Q: The target is a DUF1090 family protein from Alteromonas: MNKTTISLFLFLVSTTTLAKDSFTPSDYACAGIEKRIDHINSRMRAGYSTKEGERLKQELRALKKQRDMCKKKGFAV

The starting design is a nanobody, numbered sequentially along the chain: QLQLQESGPGLVKPSETLSLTCTVSGGSISSSSYRWGWIRQPPGKGLEWIGDIDYDGYTIYNPSLENRVTISVDTSKNQFSLKLSSVTAADTAVYYCARIPRFGIGALASAVRGQGTLVTVSS

Folding the sequences together gives this model.
């Protein structure tokens, strides 16, 4: 019986919760987020494969949440 | 086993250009899964992200440094580099090269860094 092993697998699966639960705003963590968002939006306007598009959308959602957290704490983005 | 090794001068004079190279082994710098970047830590201070370059060659720099920073790649040597121009004593720091995940929770927090090299800016 390996309930601990099952918990580890669930923790690994929960990595789909990108940045949201483990992101701590700071000058270090927040720097460049706006430029990175701009780059992803530019890539999405230029076109992408279905697989690449899902990766870009996932990253964009995470960065927007991080940007909001950074702005609430007063860090530059 | 991925390894990142910083190299370059440990002493740079004010107003000159700081130049560092990161040699990557155990992985390809051309991988679409990662960005390759530079982070520094001034004495007694926290980490500061300088910038990174992705597999497409697109660079993103810390706005506080962007007018003085150039990051470039040499795929034939599996290396990437940092040039920081017009340095002052404020640029004295331990400099790390890093492999930064493109995706995931807190990409900079999940970065794999080299051992670091101290660069002192002094007359």
């Amino acid at each position: 019986m390996n309930k601990t092993t099952i918990s580890l697998f669930l923790f690994l699966v929960s990595t789909t919760t990108l940045a949201k639960d483990s992101f701590t705003p700071s000058d270090y963590a927040c720097a460049g987020i706006e430029k990175r968002i701009d780059h992803i939006n530019s890539r999405m306007r230029a076109g992408y494969s279905t697989k690449e598009g899902e990766r870009l959308k996932q990253e964009l959602r995470a960065l927007k949440k991080q940007r909001d957290m950074c702005k609430k704490k007063g860090f530059a983005v | 086993q991925l390894q990142l090794q910083e190299s370059g001068p440990g002493l740079v004079k004010p107003s000159e250009t700081l130049s560092l190279t990161c040699t990557v082994s155990g992985g390809s710098i051309s991988s679409s899964s990662y960005r390759w970047g530079w982070i520094r830590q001034p004495p007694g201070k926290g980490l500061e992200w300088i910038g990174d370059i992705d597999y497409d060659g697109y660079t993103i720099y810390n706005p506080s440094l962007e007018n003085r920073v150039t990051i470039s790649v040499d795929t034939s040597k599996n290396q990437f580099s940092l040039k920081l121009s017009s340095v002052t004593a404020a640029d004295t720091a331990v400099y790390y090269c890093a492999r930064i995940p493109r995706f995931g929770i807190g990409a900079l927090a999940s970065a794999v860094r080299g051992q670091g090299t101290l660069v002192t800016v002094s007359s």

How does it sit on the target?

A: All structures and binding effects here are computed predictions, not measurements. The nanobody lies against a largely helical surface. Its framework residues Ile39, Leu47 and Trp49 gather around target Tyr28, along with CDR3 Leu108. CDR2 faces target Lys35, Arg36, His39 and Arg43, while CDR1 Arg35 and CDR3 Phe103 reach target Glu59. This design is the first template, the running best on which each variant is built and against which it is judged.

Q: Does I105S favour or disfavour binding?

A: It is predicted to do neither, so the template stays. CDR3 Ile105 rests against target Thr17, Ala19 and Ser22, whereas the smaller serine only grazes Ser22. That packing seems to contribute little.

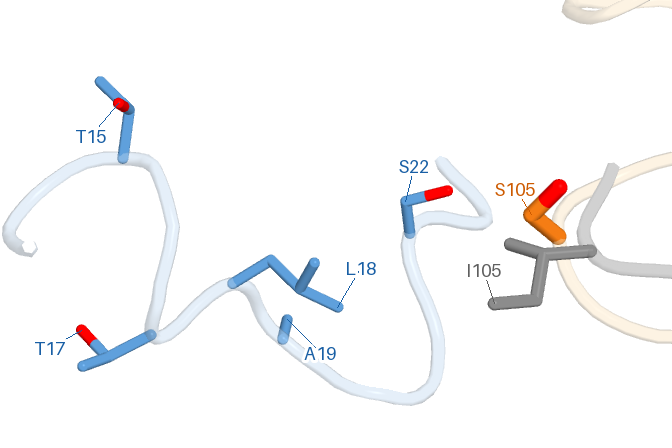
I105S near target Thr17, Ala19 and Ser22, with the old side chain gray, the new one orange and target residues blue. The close-ups each come from a single predicted structure, whose polar contacts are dashed; some don't hold up in repeat predictions, and the text doesn't count them.

Q: With Y58L+I60L, is binding tightened or loosened?

A: Loosened, by the look of the prediction. In the template's CDR2, Tyr58 lies against target His39, and Ile60 against target Lys35, Arg36 and His39. Leucine is hydrophobic but has neither tyrosine's ring nor isoleucine's branching pattern, which may spoil the fit. The variant has no reliable pose to confirm this.

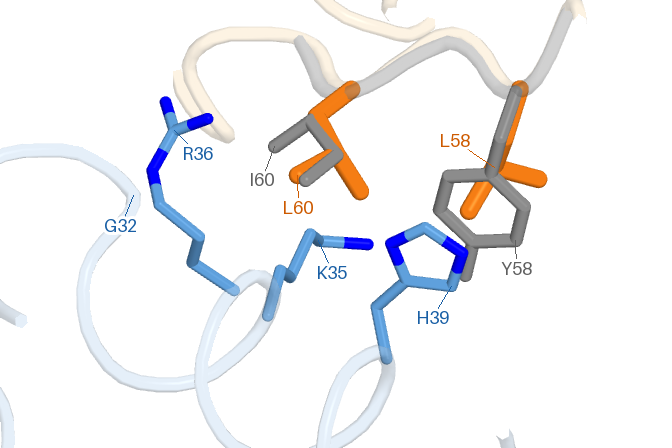
Y58L+I60L laid onto the template's pose, beside target Lys35, Arg36 and His39.

Q: Would the D52W+L108W variant lose its grip?

A: Yes, its predicted grip loosens greatly. CDR2 Asp52 forms a salt bridge with target Arg36, and CDR3 Leu108 leans on target Tyr28. The tryptophans remove that charge and add bulk at both sites. Where the variant sits is uncertain, and either substitution could be responsible.

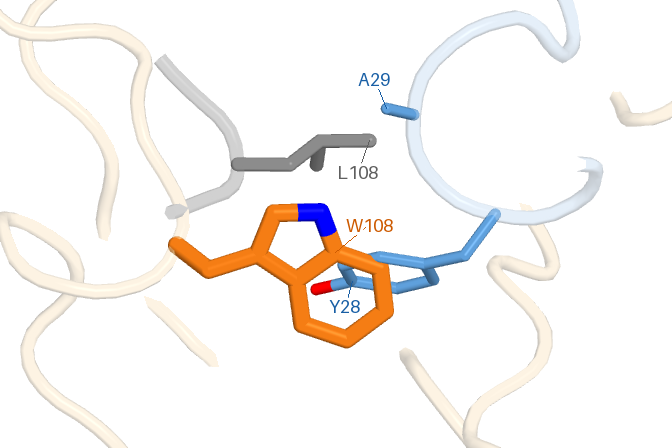
L108W laid onto the template's pose, beside target Tyr28 and Ala29.

Q: Does Y55Q+Y58L+I60Y lose affinity?

A: Yes, much of the predicted affinity is lost, and no clear pose emerges. Within CDR2, Tyr55 only brushes target Arg43 and Glu52, while Tyr58 and Ile60 cover the helix around target His39. Removing two rings and adding another at position 60 may upset that fit, but the effects cannot be separated.

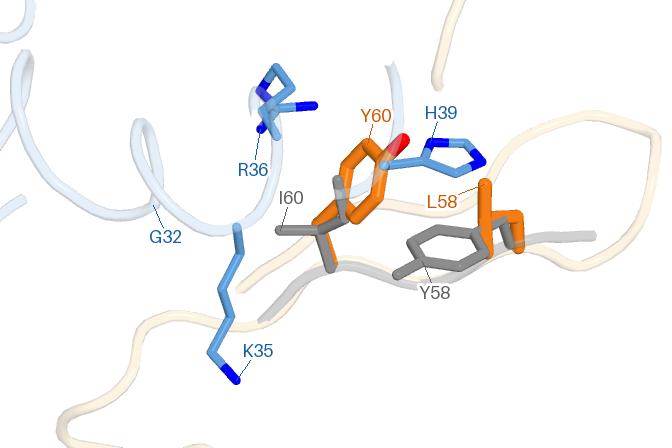
Y58L+I60Y laid onto the template's pose, near target Lys35, Arg36 and His39.

Q: Is S33W+Y61Q favourable for binding?

A: It is computed to be about neutral. CDR1 position 33 only skims target Arg55, as serine or tryptophan, and CDR2 position 61 stays equally marginal to target Lys35. Neither substitution is kept.

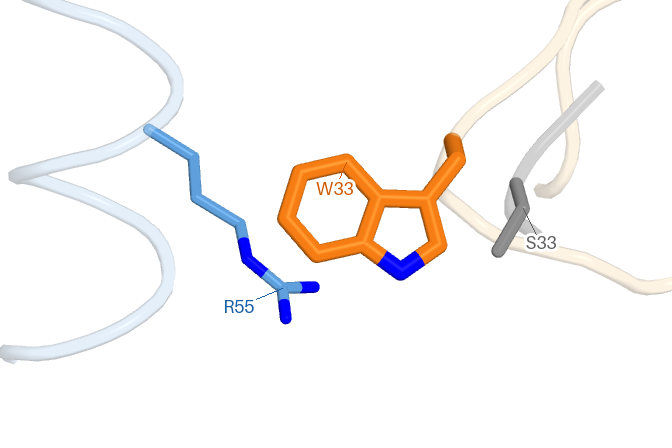
S33W beside target Arg55.

Q: Does F103R tighten or loosen binding?

A: It loosens modelled binding sharply. CDR3 Phe103 lies against target Arg55 and Glu59. Its neighbour, binder Arg102, is already close to target Arg43 and Arg55, so another positive charge may be repelled. That is an inference, since the variant cannot be placed reliably.

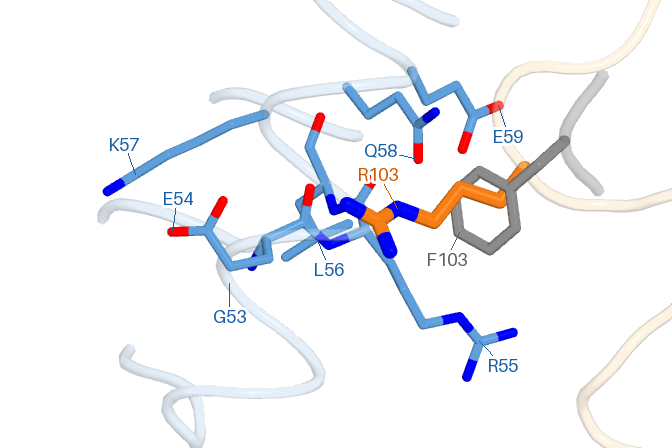
F103R laid onto the template's pose, near target Arg55, Gln58 and Glu59.

Q: Would R35Y+Y61D weaken the grip?

A: No, the grip is expected to tighten, and this becomes the template. CDR1 Arg35 pairs with target Glu59 but also presses against the like-charged target Arg36. Tyrosine hydrogen-bonds to Glu59 without that repulsion. In CDR2, Asp61 turns a marginal contact with target Lys35 into a salt bridge, replacing the one from framework Glu66. Binder Asp54 also gains a hydrogen bond to target His39. Either substitution, or both, could supply the gain.

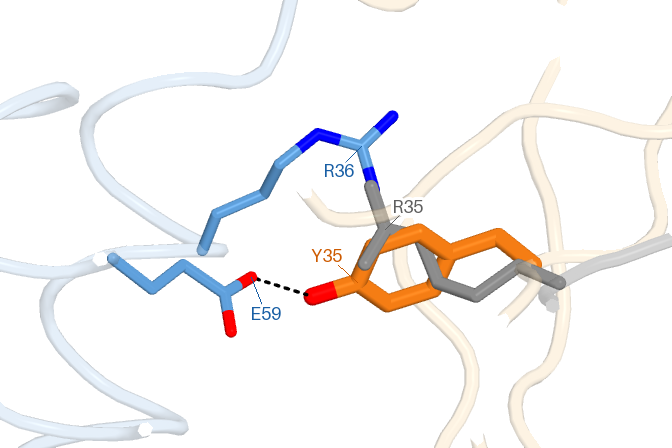
R35Y beside target Arg36 and Glu59.

Q: Does S33D+D61Y+F103I cost affinity?

A: No, it gains predicted affinity and is the new template. CDR1 Asp33 forms a salt bridge with target Arg55, where serine has no stable contact. CDR3 Ile103 meets target Arg55 and Gln58, where phenylalanine meets Arg55 and Glu59. Position 61 returns to tyrosine, and binder Glu66 regains target Lys35, so Asp61 appears dispensable. The new charge pair at position 33 is a plausible contributor, though no variant isolates it.

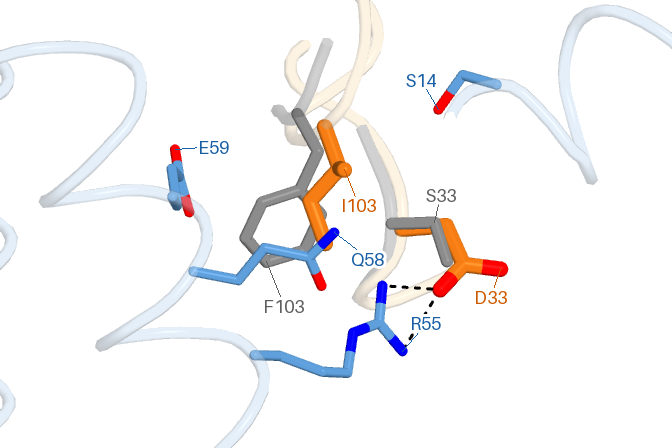
S33D+F103I near target Arg55, Gln58 and Glu59, with the old binder laid onto the new pose.

Q: Does Y35W favour binding?

A: It disfavours binding in the prediction. CDR1 Tyr35 lies against target Arg36 and Glu59 and hydrogen-bonds to the latter. Tryptophan, larger and without the hydroxyl, meets target His39 instead. Binder Asp54 and Tyr55 lose hydrogen bonds to target His39 and Arg43, and binder Arg102 loses its salt bridge to Glu59, suggesting that the bulk disturbs a wider polar network.

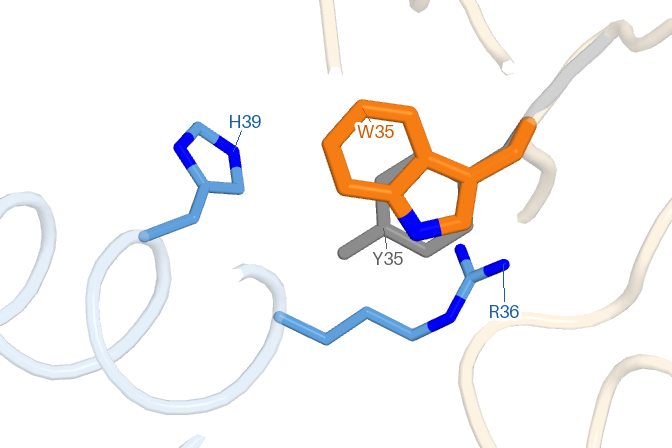
Y35W near target Arg36 and His39, with the old binder laid onto the new pose.

Q: Is binding tighter or looser with Y58R+I60Q?

A: Looser, as modelled. In CDR2, Arg58 keeps tyrosine's contact with target His39 but brings positive charge near target Arg43. Gln60 still touches target Arg36 and hydrogen-bonds to its backbone, but lacks isoleucine's packing against target Lys35. Repulsion and lost packing may outweigh the new bond.

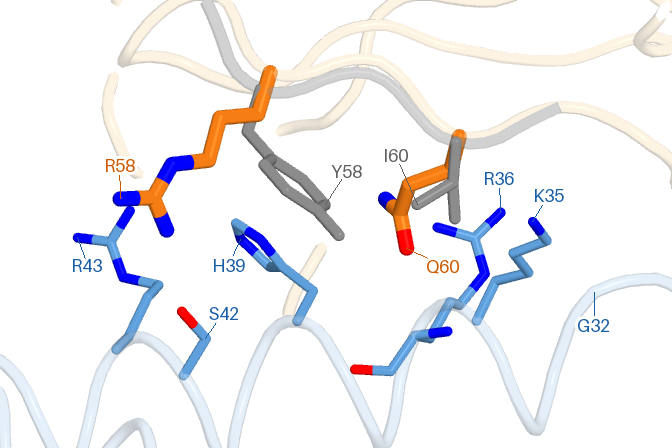
Y58R+I60Q beside target Lys35, Arg36, His39 and Arg43.

Q: Would Y58G+I105V+L108G lose grip on the target?

A: Yes, the computed grip is far looser, and the pose shifts. Glycine at CDR2 position 58 gives up the contact with target His39. In CDR3, position 105 leaves target Ser22 and Phe23 and only grazes Lys20, while position 108 loses its packing against target Tyr28 and Ala29 and its backbone hydrogen bond to Tyr28. Framework Trp49 also leaves Tyr28. New contacts with target Asp27 and Lys35 apparently cannot compensate.

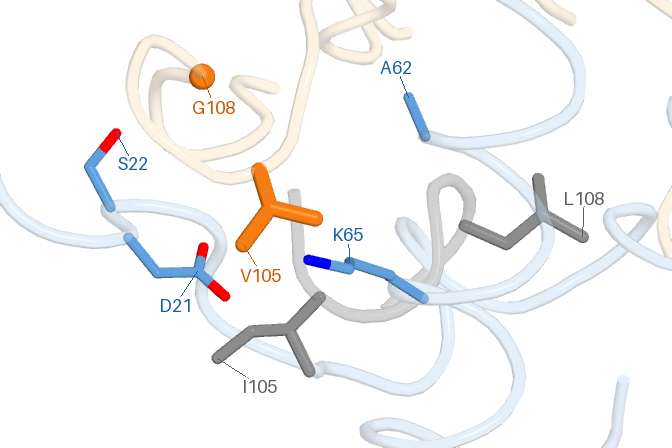
I105V+L108G with target Asp21, Ser22, Ala62 and Lys65, the old binder laid onto the new pose.

Q: Is affinity lost with Y58T+I60E?

A: Yes, predicted affinity falls steeply. An acid might seem suited to target Lys35 and Arg36, but it replaces the hydrophobic Ile60 resting against them, while threonine removes the ring beside target His39. There is no trustworthy pose, but this CDR2 pair seems to depend on shape and packing.

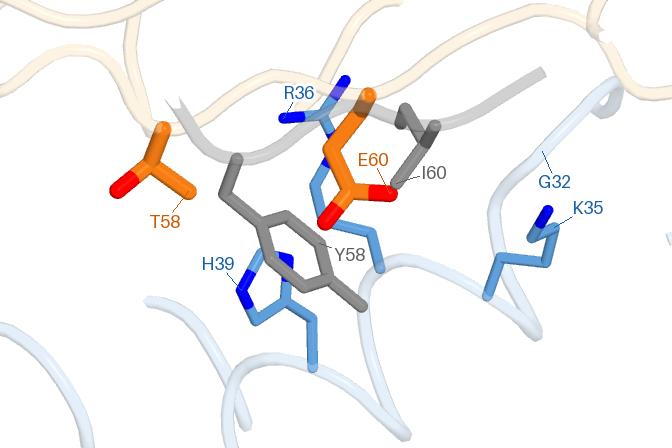
Y58T+I60E near target Lys35, Arg36 and His39.

Q: Does R102K favour or disfavour binding?

A: Neither, according to the prediction, so arginine stays. CDR3 Arg102 forms salt bridges with target Glu52 and Glu59 but sits near target Arg43 and Arg55. Lysine still touches Glu59 and loses both bridges, and binder Asp54 and Tyr55 lose hydrogen bonds. Less repulsion from Arg43 may offset this, though the contacts do not fully explain the tie.

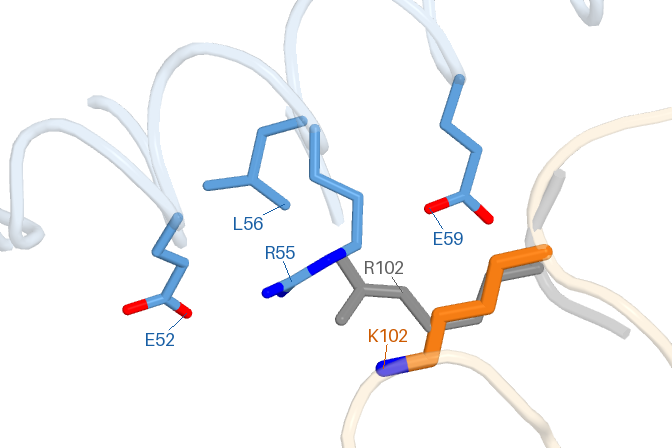
R102K among target Glu52, Arg55, Leu56 and Glu59.

Q: With Y34N, is binding tightened or loosened?

A: Seemingly neither, as computed, and the template is unchanged. Neither side chain at this CDR1 position holds a lasting contact with the target. Binder Leu108 loses touch with target Ala29, at no evident cost.

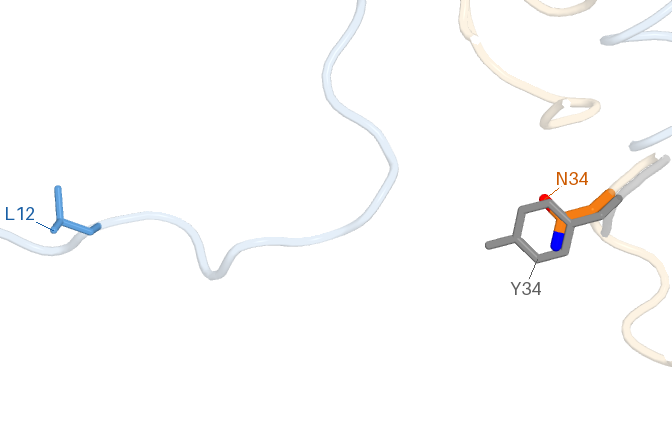
Y34N with target Leu12.

Q: Would the A109Q variant lose its grip?

A: No, its predicted grip tightens greatly, and it becomes the template. CDR3 Ala109 makes no consistent contact. Glutamine reaches a target loop, hydrogen-bonding to the backbone of Ser22 and Thr24 and resting against Phe23. Its amide can both donate and accept hydrogen bonds, which suits a loop whose backbone groups are not tied up in a helix and probably explains the gain.

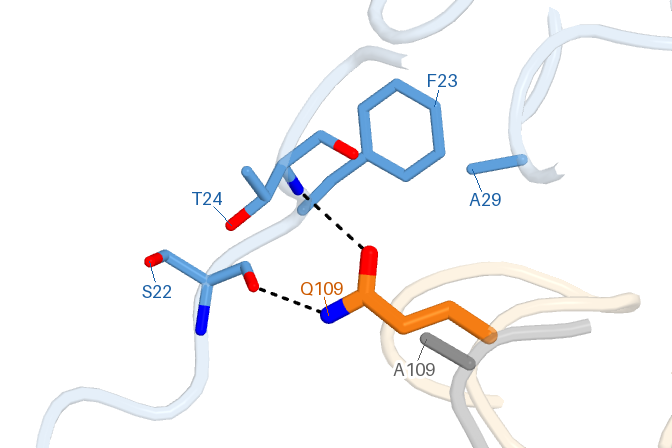
A109Q beside target Ser22, Phe23 and Thr24.

Q: Does L108G lose affinity?

A: Yes, the modelled loss is large. CDR3 Leu108 nestles against target Tyr28 and Ala31, with a backbone hydrogen bond to Tyr28. Glycine keeps none of this, the pose shifts, and binder Ile103 and Ile105 lose contacts too. This single substitution suggests that leucine anchors CDR3, although glycine's flexibility may add to the damage.

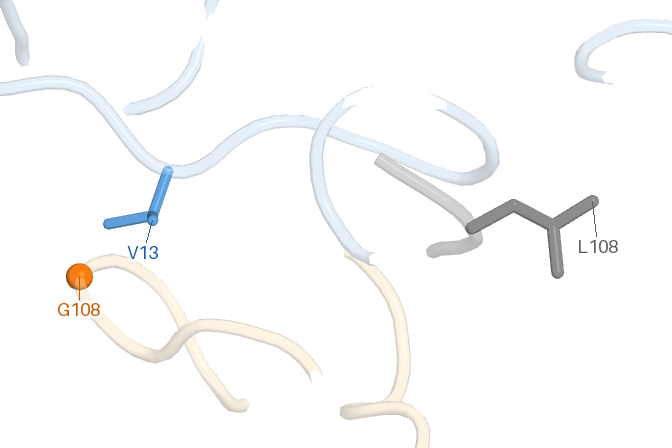
L108G with target Val13, the old binder laid onto the new pose.

Q: Is D52E favourable or unfavourable?

A: It is predicted to disfavour binding. Both acids at this CDR2 position form a salt bridge with target Arg36, but binder Tyr35 no longer lies against that arginine. The extra methylene may nudge Arg36 out of a snug arrangement, so length seems to matter even when charge is conserved.

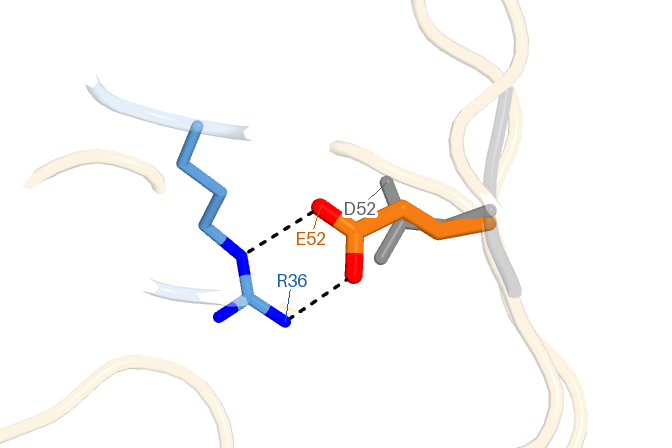
D52E beside target Arg36.

Q: Which design is best overall?

A: The one carrying S33D+R35Y+F103I+A109Q, which has a confidently modelled interface and is predicted to bind far better than the start: QLQLQESGPGLVKPSETLSLTCTVSGGSISSSDYYWGWIRQPPGKGLEWIGDIDYDGYTIYNPSLENRVTISVDTSKNQFSLKLSSVTAADTAVYYCARIPRIGIGALQSAVRGQGTLVTVSS

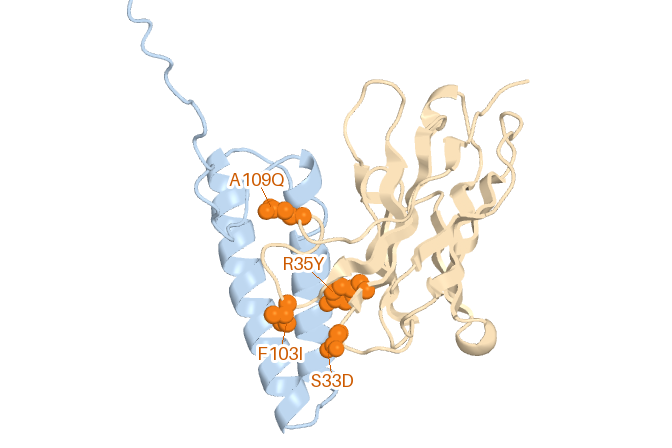
The final complex, with the target pale blue, the binder pale orange and side chains that differ from the start as orange spheres.

Q: What does this target want from a binder?

A: The predictions favour a hydrophobic anchor around target Tyr28, Ala31 and Gly32, supplied by binder Leu108, Ile39, Leu47 and Trp49. Next to it, they favour glutamine at binder position 109 to hydrogen-bond with the target's loop backbone.

Along the helical surface, they favour well-placed acids: binder Asp52 at target Arg36, Glu66 at target Lys35 and possibly Asp33 near target Arg55, although that bridge is absent from the final interface. Binder Tyr35 offers packing and a hydrogen bond to target Glu59, Ile103 packs nearby, and Tyr58 with Ile60 fits the stretch from target Lys35 to His39 better than any replacement pair tried.

The predictions argue against glycine at binder position 108, tryptophan at 35, a longer acid at 52, and added positive charge near the target's arginines, as at 103 and perhaps 58. Binder positions 34, 102 and 105 tolerate the single substitutions tried, without any predicted gain.